# Design review of a minibinder against a HigA family antidote protein

Target, a HigA family addiction module antidote protein from Pseudomonadota: MVTTAWHQLSATQGTPPGVPPRAPWHPGHFLNRNYLAPMGLSQTNAARLLGVSRRRLHELVRGQRSMTPDTAIRCALVFRSDATFWLALQAAWDNFQAWKLLRSRPGHAPGIR

Starting minibinder, 63 residues: MRSPEEIREIAEEYFNKYIEKKGEPSASLAKVEIASNKKLSAEEQVRLVQELQDLIEEYRESQ

Predicted structure:
């Protein structure tokens, strides 16, 4: 258990290194808002272009499914973006959610909320 | 890796070029351009889109 390090992180700054200080974009929200909607692409057409099921895309754009490496590569090919960007968005999202959950656990580490 | 101050400066450049001069409809274009900028690391791209969003929100509050 790293109780001392945990306490020090809470006392010295708001978030640990690698955890965004504010809620980041879920990659699916970013995709929908900045690519699909402005381009007038329906989820059906976008799923066809990406080669994924409509359900998989729907869950992604609602923030209910993670941006996987497979989907990130498909987005890079279709939208001429960088797959590493999509994965970095996902990592930032995952880190923020994990930190938020860890801070909400009652009674485990002093100074963590 | 660029400092927080350097990231903020770059975000201000994108804001001036795409949002302040061209209005709100270009905000997505700015974010897409950041996401495609190969001179930036993926971590820098993510931090930049967040900083740009903060500048947009500040701008909206000042209008």
């Amino acid at each position: 258990m790293v109780t001392t390090a945990w306490h020090q992180l809470s006392a010295t700054q708001g978030t640990p290194p690698g955890v965004p200080p504010r809620a980041p974009w879920h990659p699916g929200h970013f995709l929908n808002r900045n690519y699909l909607a402005p381009m007038g692409l329906s989820q059906t057409n976008a799923a066809r272009l990406l080669g994924v099921s409509r359900r998989r895309l729907h869950e992604l754009v609602r923030g209910q499914r993670s941006m996987t490496p497979d989907t990130a590569i498909r987005c890079a090919l279709v939208f001429r973006s960088d797959a590493t960007f999509w994965l970095a968005l996902q990592a930032a999202w995952d880190n923020f959610q994990a930190w938020k959950l860890l801070r909400s656990r009652p009674g485990h580490a002093p100074g963590i909320r | 890796m660029r400092s927080p101050e350097e990231i903020r400066e770059i975000a201000e450049e994108y804001f001036n070029k795409y949002i302040e001069k061209k209005g709100e409809p270009s905000a997505s274009l700015a974010k897409v351009e950041i996401a495609s900028n190969k001179k930036l690391s993926a971590e820098e791209q993510v931090r930049l889109v967040q900083e740009l969003q903060d500048l947009i929100e500040e701008y909206r509050e000042s209008q």

The site combined a hydrophobic patch (Trp25, Phe30, Tyr35, Phe85, Ala88, Leu89) with polar residues such as Arg22 and Asn34. Binder helix 2 lay against target Phe30, Asn34, Tyr35 and Phe85. Helix 3 ran from target Thr84 to Trp25, and its Asp54 formed a salt bridge with target Arg22. All structures and binding effects described here were computed, and none was measured.

## K38P and E51D

Binder Lys38 sat in a loop without steady target contact, while Glu51 in helix 3 grazed target Arg22. The pair of mutations was predicted to be harmless. Asp51 formed a salt bridge with that arginine and Pro38 stayed clear of the target. The added charge pair brought no evident benefit, so the starting sequence remained the working design.

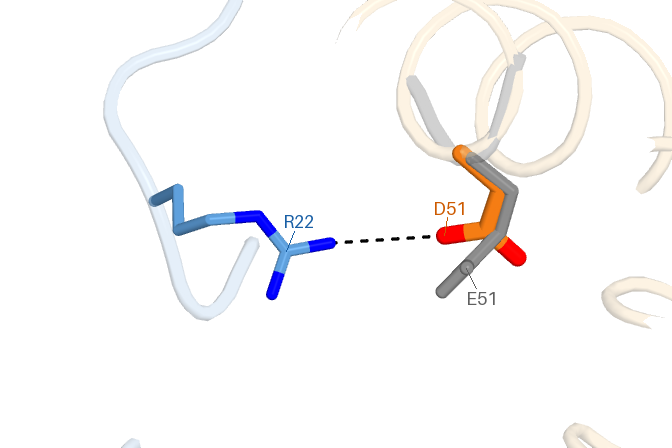
E51D beside target Arg22, with the old side chain gray, the new one orange and target residues blue. Throughout, dashed lines are the polar contacts of just the one model drawn; the text counts only contacts that most of the models share.

## K31E and Q45S

Binder Lys31 in helix 2 rested against target Phe30 and Asn34, and Gln45 in helix 3 against target Phe85. Predicted affinity fell sharply, and the variant could not be placed reliably. Both mutations shortened side chains that covered aromatic rings, so lost packing was a plausible cause.

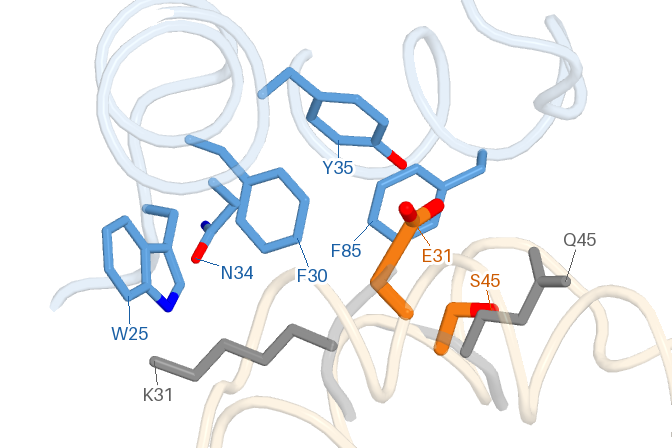
K31E and Q45S laid onto the earlier pose, near target Phe30, Asn34 and Phe85.

## A35V and V49A

Binder Ala35 in helix 2 touched target Phe85, and Val49 in helix 3 touched target Phe30. The modelled interface deteriorated badly. Both new residues still reached those rings, but the binder shifted, and its Ser28 and Val32 lost target Asn34. Moving bulk from one helix to the other probably unseated helix 2.

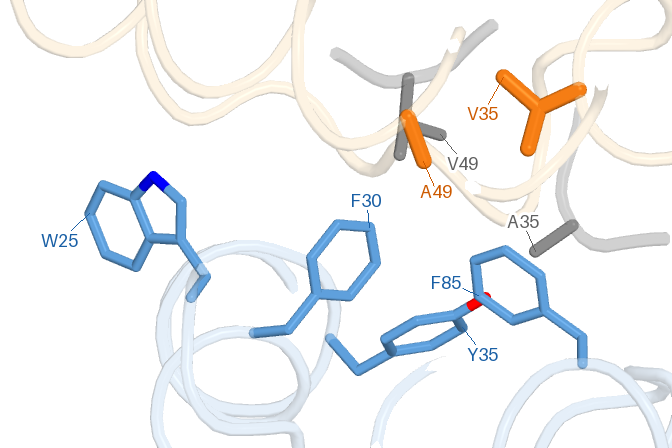
A35V and V49A among target Trp25, Phe30, Tyr35 and Phe85.

## Q45W and Q50W

Tryptophans replaced binder Gln45, which contacted target Phe85, and Gln50, which skimmed the target loop from Arg22 to Pro24. Predicted binding was much weaker, with no dependable pose. There may have been too little room under helix 3 for one or both indole rings.

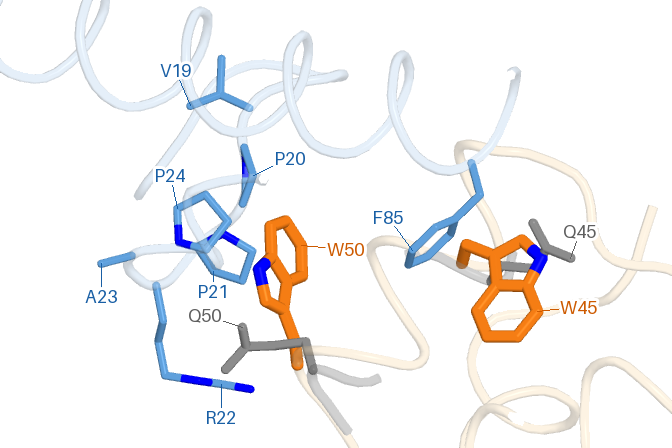
Q45W and Q50W laid onto the earlier pose, with target Val19 to Pro24 and Phe85.

## S28P and Q50F

Binder Ser28 in helix 2 hydrogen-bonded to target Asn34, while Gln50 lay lightly on the target's Arg22 loop. These mutations were predicted to be very harmful, and the binder's position became uncertain. Neither new side chain could form hydrogen bonds, and proline also restricts the backbone, so either may have contributed.

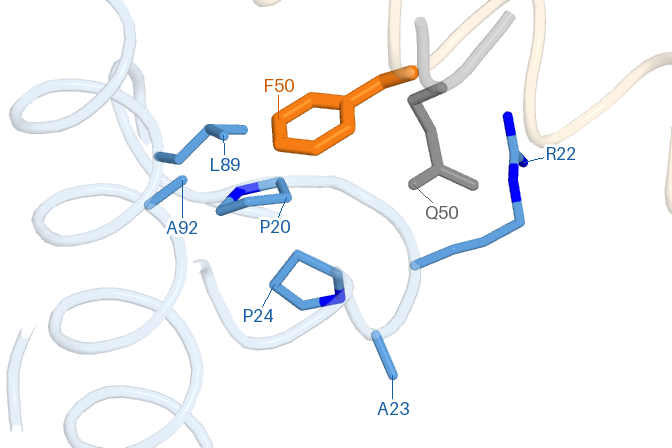
Q50F near target Arg22, Ala23, Pro24 and Leu89.

## I19V and V32A

Binder Ile19 in helix 1 had no lasting target contact, whereas Val32 in helix 2 nestled against target Asn34 and Tyr35. Predicted affinity decreased. Ala32 kept only the tyrosine contact, suggesting that valine's branches filled useful space, although an effect of I19V on the fold could not be excluded.

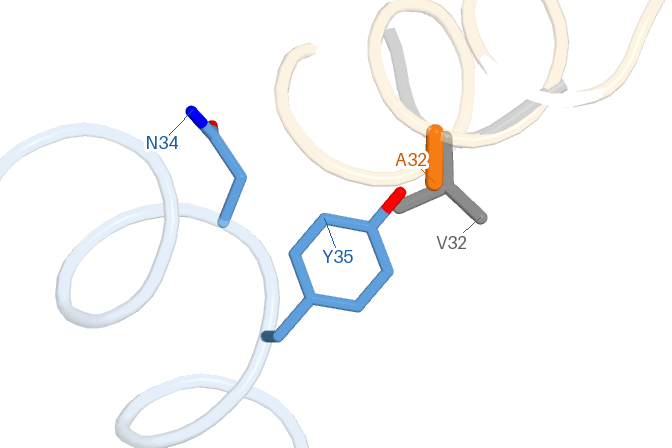
V32A beside target Asn34 and Tyr35.

## V32N and A35G

This variant altered binder Val32, next to target Asn34 and Tyr35, and binder Ala35, over target Phe85. Predicted affinity fell steeply. Neither new residue held a steady contact, and in the shifted pose binder Ser28 lost target Asn34. A polar amide and a glycine probably offered too little hydrophobic surface to the aromatic patch.

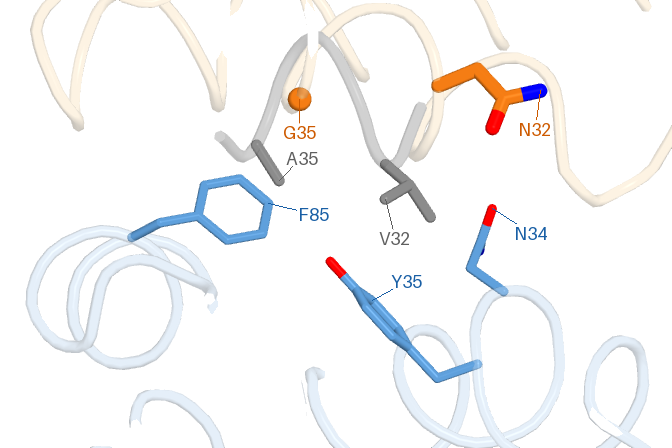
V32N and A35G with target Asn34, Tyr35 and Phe85.

## S28M and A35L

Larger hydrophobic residues replaced binder Ser28, the partner of target Asn34, and Ala35, which met target Phe85. The modelled interface deteriorated severely, leaving no trustworthy pose. Leucine may have crowded a spot suited to a methyl group, though methionine's share was unknown.

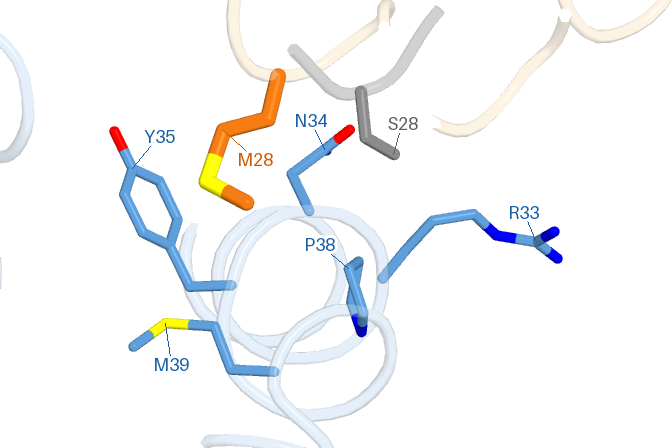
S28M near target Asn34, Tyr35, Pro38 and Met39.

## V32F and A35Q

Binder Val32, against target Asn34 and Tyr35, and binder Ala35, against target Phe85, were both enlarged. Predicted binding was far weaker, and no reliable arrangement emerged. Helix 2 probably lay too close to the target to accommodate the extra bulk.

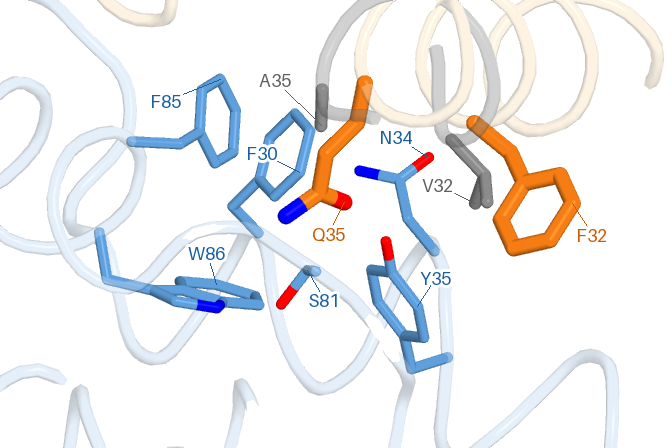
V32F and A35Q among target Phe30, Asn34, Tyr35 and Phe85.

## K31F and A42G

Binder Lys31 lay along target Phe30 and Asn34, and Ala42, early in helix 3, touched target Thr84. Predicted affinity rose, and this variant became the working design.

Phe31 kept the lysine's partners and added target Trp25, while Gly42 only brushed target Thr84 and Ala88. Binder Val49 gained target Phe85, binder Ala35 formed a backbone hydrogen bond with target Asp82, and binder Gln50 bonded to the backbone of target Arg22. A phenyl ring likely suited the aromatic cluster better than a charged chain, although neither mutation was tested alone.

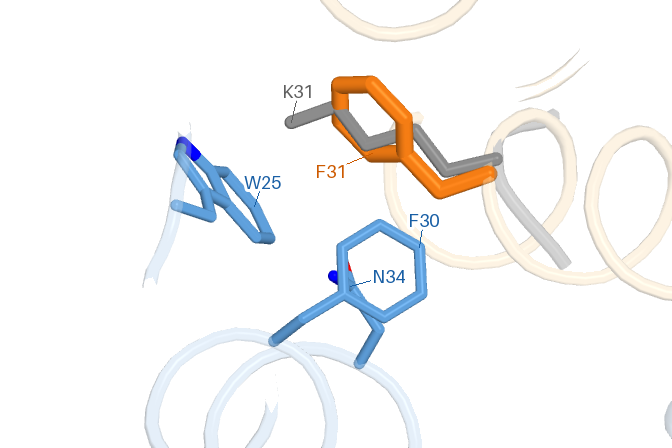
K31F with target Trp25, Phe30 and Asn34.

## S28P and Q53R

In the new working design, binder Ser28 still bonded to target Asn34, and Gln53 in helix 3 just reached target Trp25. The combination was predicted to be strongly harmful. The binder adopted a different pose, with Pro28 on target Thr84 and Arg53 against target Ser81 and Asp82, near the like charge of target Arg80. Proline may have disturbed the seating of helix 2, but the rearrangement obscured each mutation's role.

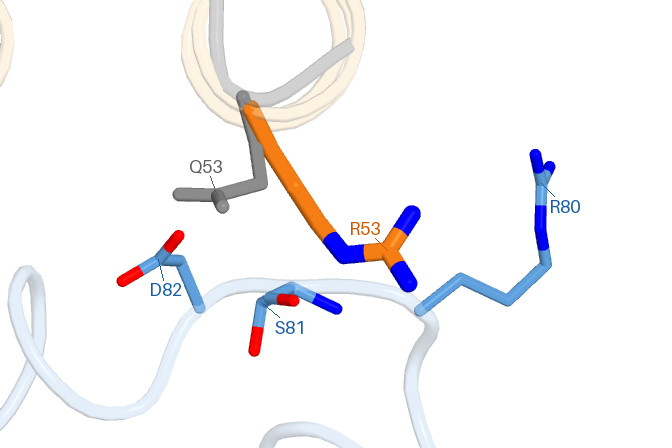
Q53R near target Arg80, Ser81 and Asp82, with the old binder laid onto the new pose.

## V32A and Q53R

Binder Val32 contacted target Asn34 and Tyr35, and Gln53 grazed target Trp25. Predicted affinity decreased greatly. The pose was again different, with Ala32 loosely near target Pro24, Leu89 and Ala92, and Arg53 on target Asp82. Trimming the valine plausibly removed an anchor, in line with the earlier V32A variant.

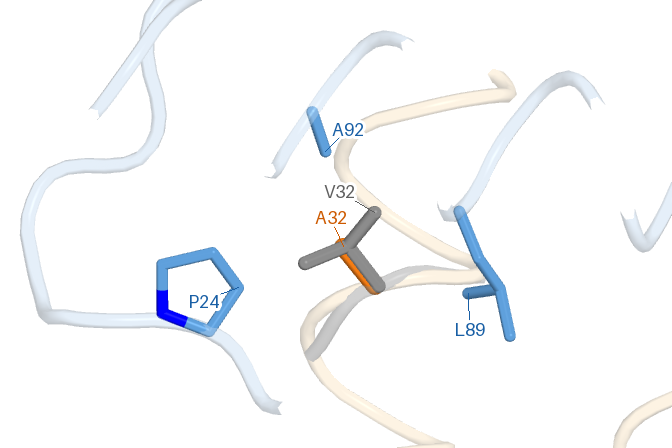
V32A near target Pro24, Leu89 and Ala92, with the old binder laid onto the new pose.

## Q50N and Q53R

Binder Gln50 hydrogen-bonded to the backbone of target Arg22, about a turn from Gln53 and its faint contact with target Trp25. Predicted binding was much weaker, and the binder had no well-defined placement. Changing both neighbours may have spoiled the fit to this loop, but no contacts were available to confirm it.

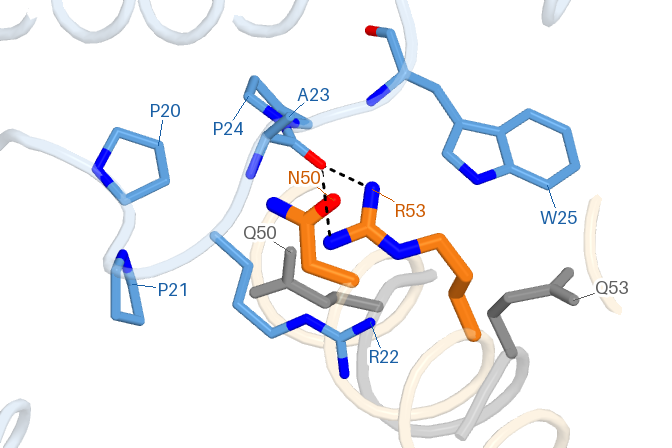
Q50N and Q53R along the target loop from Pro20 to Trp25.

## S28H and G42L

Binder Ser28 bonded to target Asn34, and Gly42 hardly met target Thr84 and Ala88. Predicted affinity was essentially unchanged, and the working design was kept. Leu42 packed against both of glycine's neighbours, while His28 reached target Tyr35 and Met39 and made a backbone hydrogen bond with Asn34. The pose shifted, adding a salt bridge from binder Lys38 to target Asp82 but costing binder Val32 its packing and Ala35 its hydrogen bond. Gains and losses apparently cancelled.

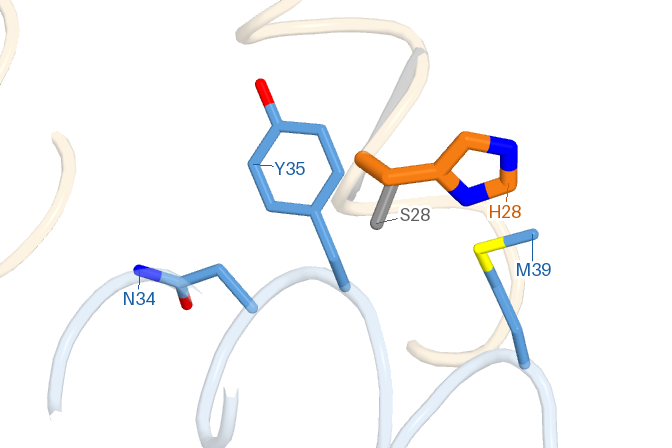
S28H with target Asn34, Tyr35 and Met39, the old binder laid onto the new pose.

## Q53R and E57D

Binder Gln53 lightly touched target Trp25, and Glu57, a turn further along helix 3, had no steady target partner. The modelled interface improved, and both mutations were carried forward.

Arg53 lay against target Trp25 and hydrogen-bonded to the backbone of target Ala23, while Asp57 stayed out of contact. Binder Ala35 gained target Phe30 and Val49 gained target Trp25, although binder Ser28 lost its hydrogen bond. Arginine's long chain and flat guanidinium group can cover a ring while reaching a carbonyl, which probably helped. Yet Q53R had fared badly with three other partners, so any benefit depended on context, and Asp57 may have contributed indirectly.

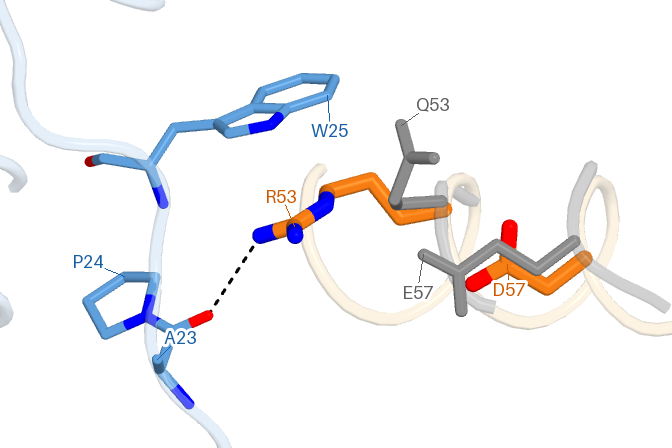
Q53R and E57D with target Ala23, Pro24 and Trp25.

## A30G and Q50N

Binder Ala30 in helix 2 made no steady target contact, while Gln50 bonded to the backbone of target Arg22 and rested on Pro24. Predicted affinity fell a long way. Asn50 only skimmed target Pro20 and Pro24, Gly30 remained out of contact, and binder Ser28 lost target Asn34. Glycine may have loosened helix 2, compounding the poorer loop contact.

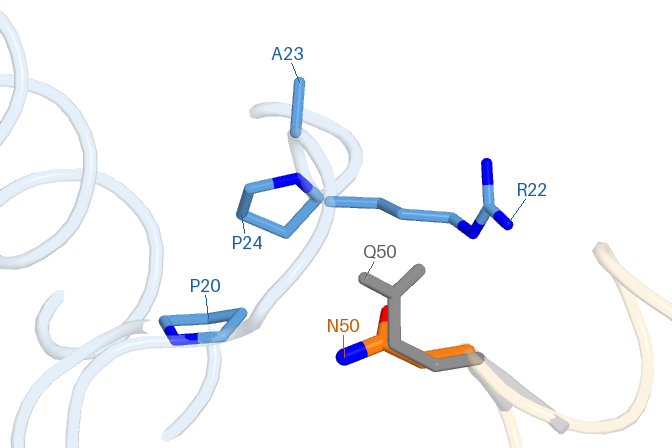
Q50N near target Pro20, Arg22, Ala23 and Pro24.

## Q50N and S62A

Binder Gln50, on target Arg22 and Pro24, was shortened again, alongside a mutation of Ser62, which lay off the interface near the C terminus. This pair was predicted to be harmless but was not adopted. Asn50 packed against target Arg22 without the backbone hydrogen bond. That bond therefore seemed dispensable here, pointing to A30G, or its combination with Q50N, as the cause of the preceding loss.

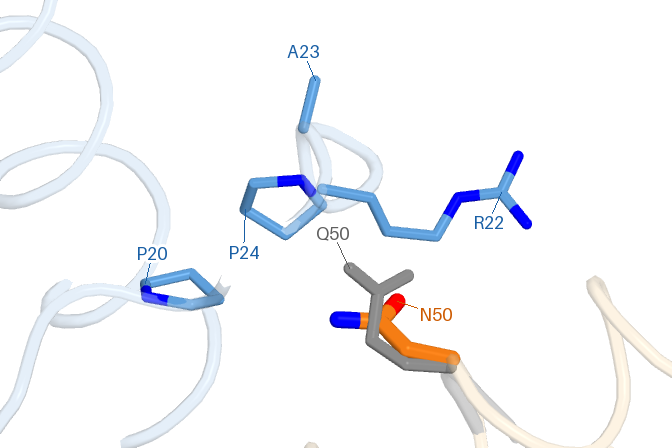
Q50N beside target Arg22, with Pro20, Ala23 and Pro24.

## I19V and E51A

Neither binder Ile19 nor Glu51 steadily touched the target in the working design. Predicted binding was far weaker, with no credible pose. Interface contacts did not explain this result, though an effect on the binder's own fold was possible.

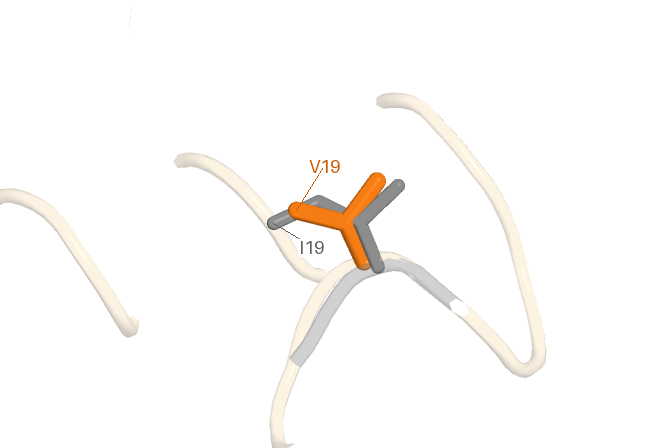
I19V laid onto the earlier pose, with no target residue close enough to draw.

## F31W and E43L

Binder Phe31 sat among target Trp25, Phe30 and Asn34, and Glu43 in helix 3 brushed target Ala88. The modelled interface deteriorated greatly. Both new residues kept those partners, but binder Ser28 lost target Asn34 and binder Ala35 lost target Phe30. The larger indole may have propped helix 2 away from the surface, although E43L could also have played a part.

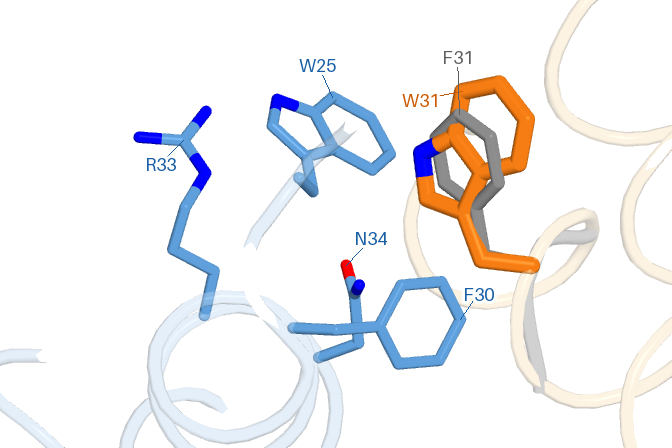
F31W among target Trp25, Phe30, Arg33 and Asn34.

## The final design: K31F, A42G, Q53R and E57D

The best design carried these four mutations. Its predicted binding was far stronger than that of the start, and its interface was modelled with confidence.

Final sequence: MRSPEEIREIAEEYFNKYIEKKGEPSASLAFVEIASNKKLSGEEQVRLVQELRDLIDEYRESQ

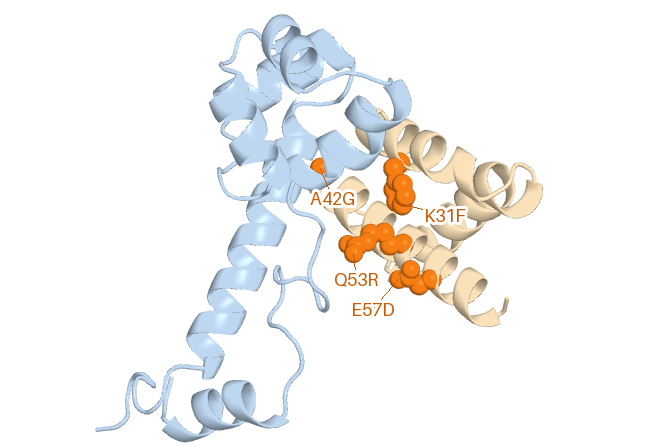
The final complex, with the target pale blue, the binder pale orange and side chains that differ from the start as orange spheres.

## What this target wants from a binder

The predictions favored close hydrophobic packing on target Trp25, Phe30, Tyr35 and Phe85. On binder helix 2, that meant phenylalanine at 31, valine at 32 and a small alanine at 35, whose backbone reached target Asp82. On helix 3, Gln45, Val46 and Val49 covered the patch around target Phe85. The target loop from Arg22 to Trp25 was best served by polar binder residues: an amide at 50, arginine at 53 (together with Asp57), and Asp54 for the salt bridge. Binder positions 28 and 42 allowed some latitude, accepting histidine and leucine together.

Because mutations came in pairs, the cautions remained inferences. The predictions disfavored variants that resized binder residue 32 or 35, put glutamate or tryptophan at 31, replaced Gln45, trimmed Val49 or placed aromatic rings at 50. They also disfavored those with proline or glycine in helix 2, and both that carried I19V, a reminder that residues away from the target may still support the binding surface.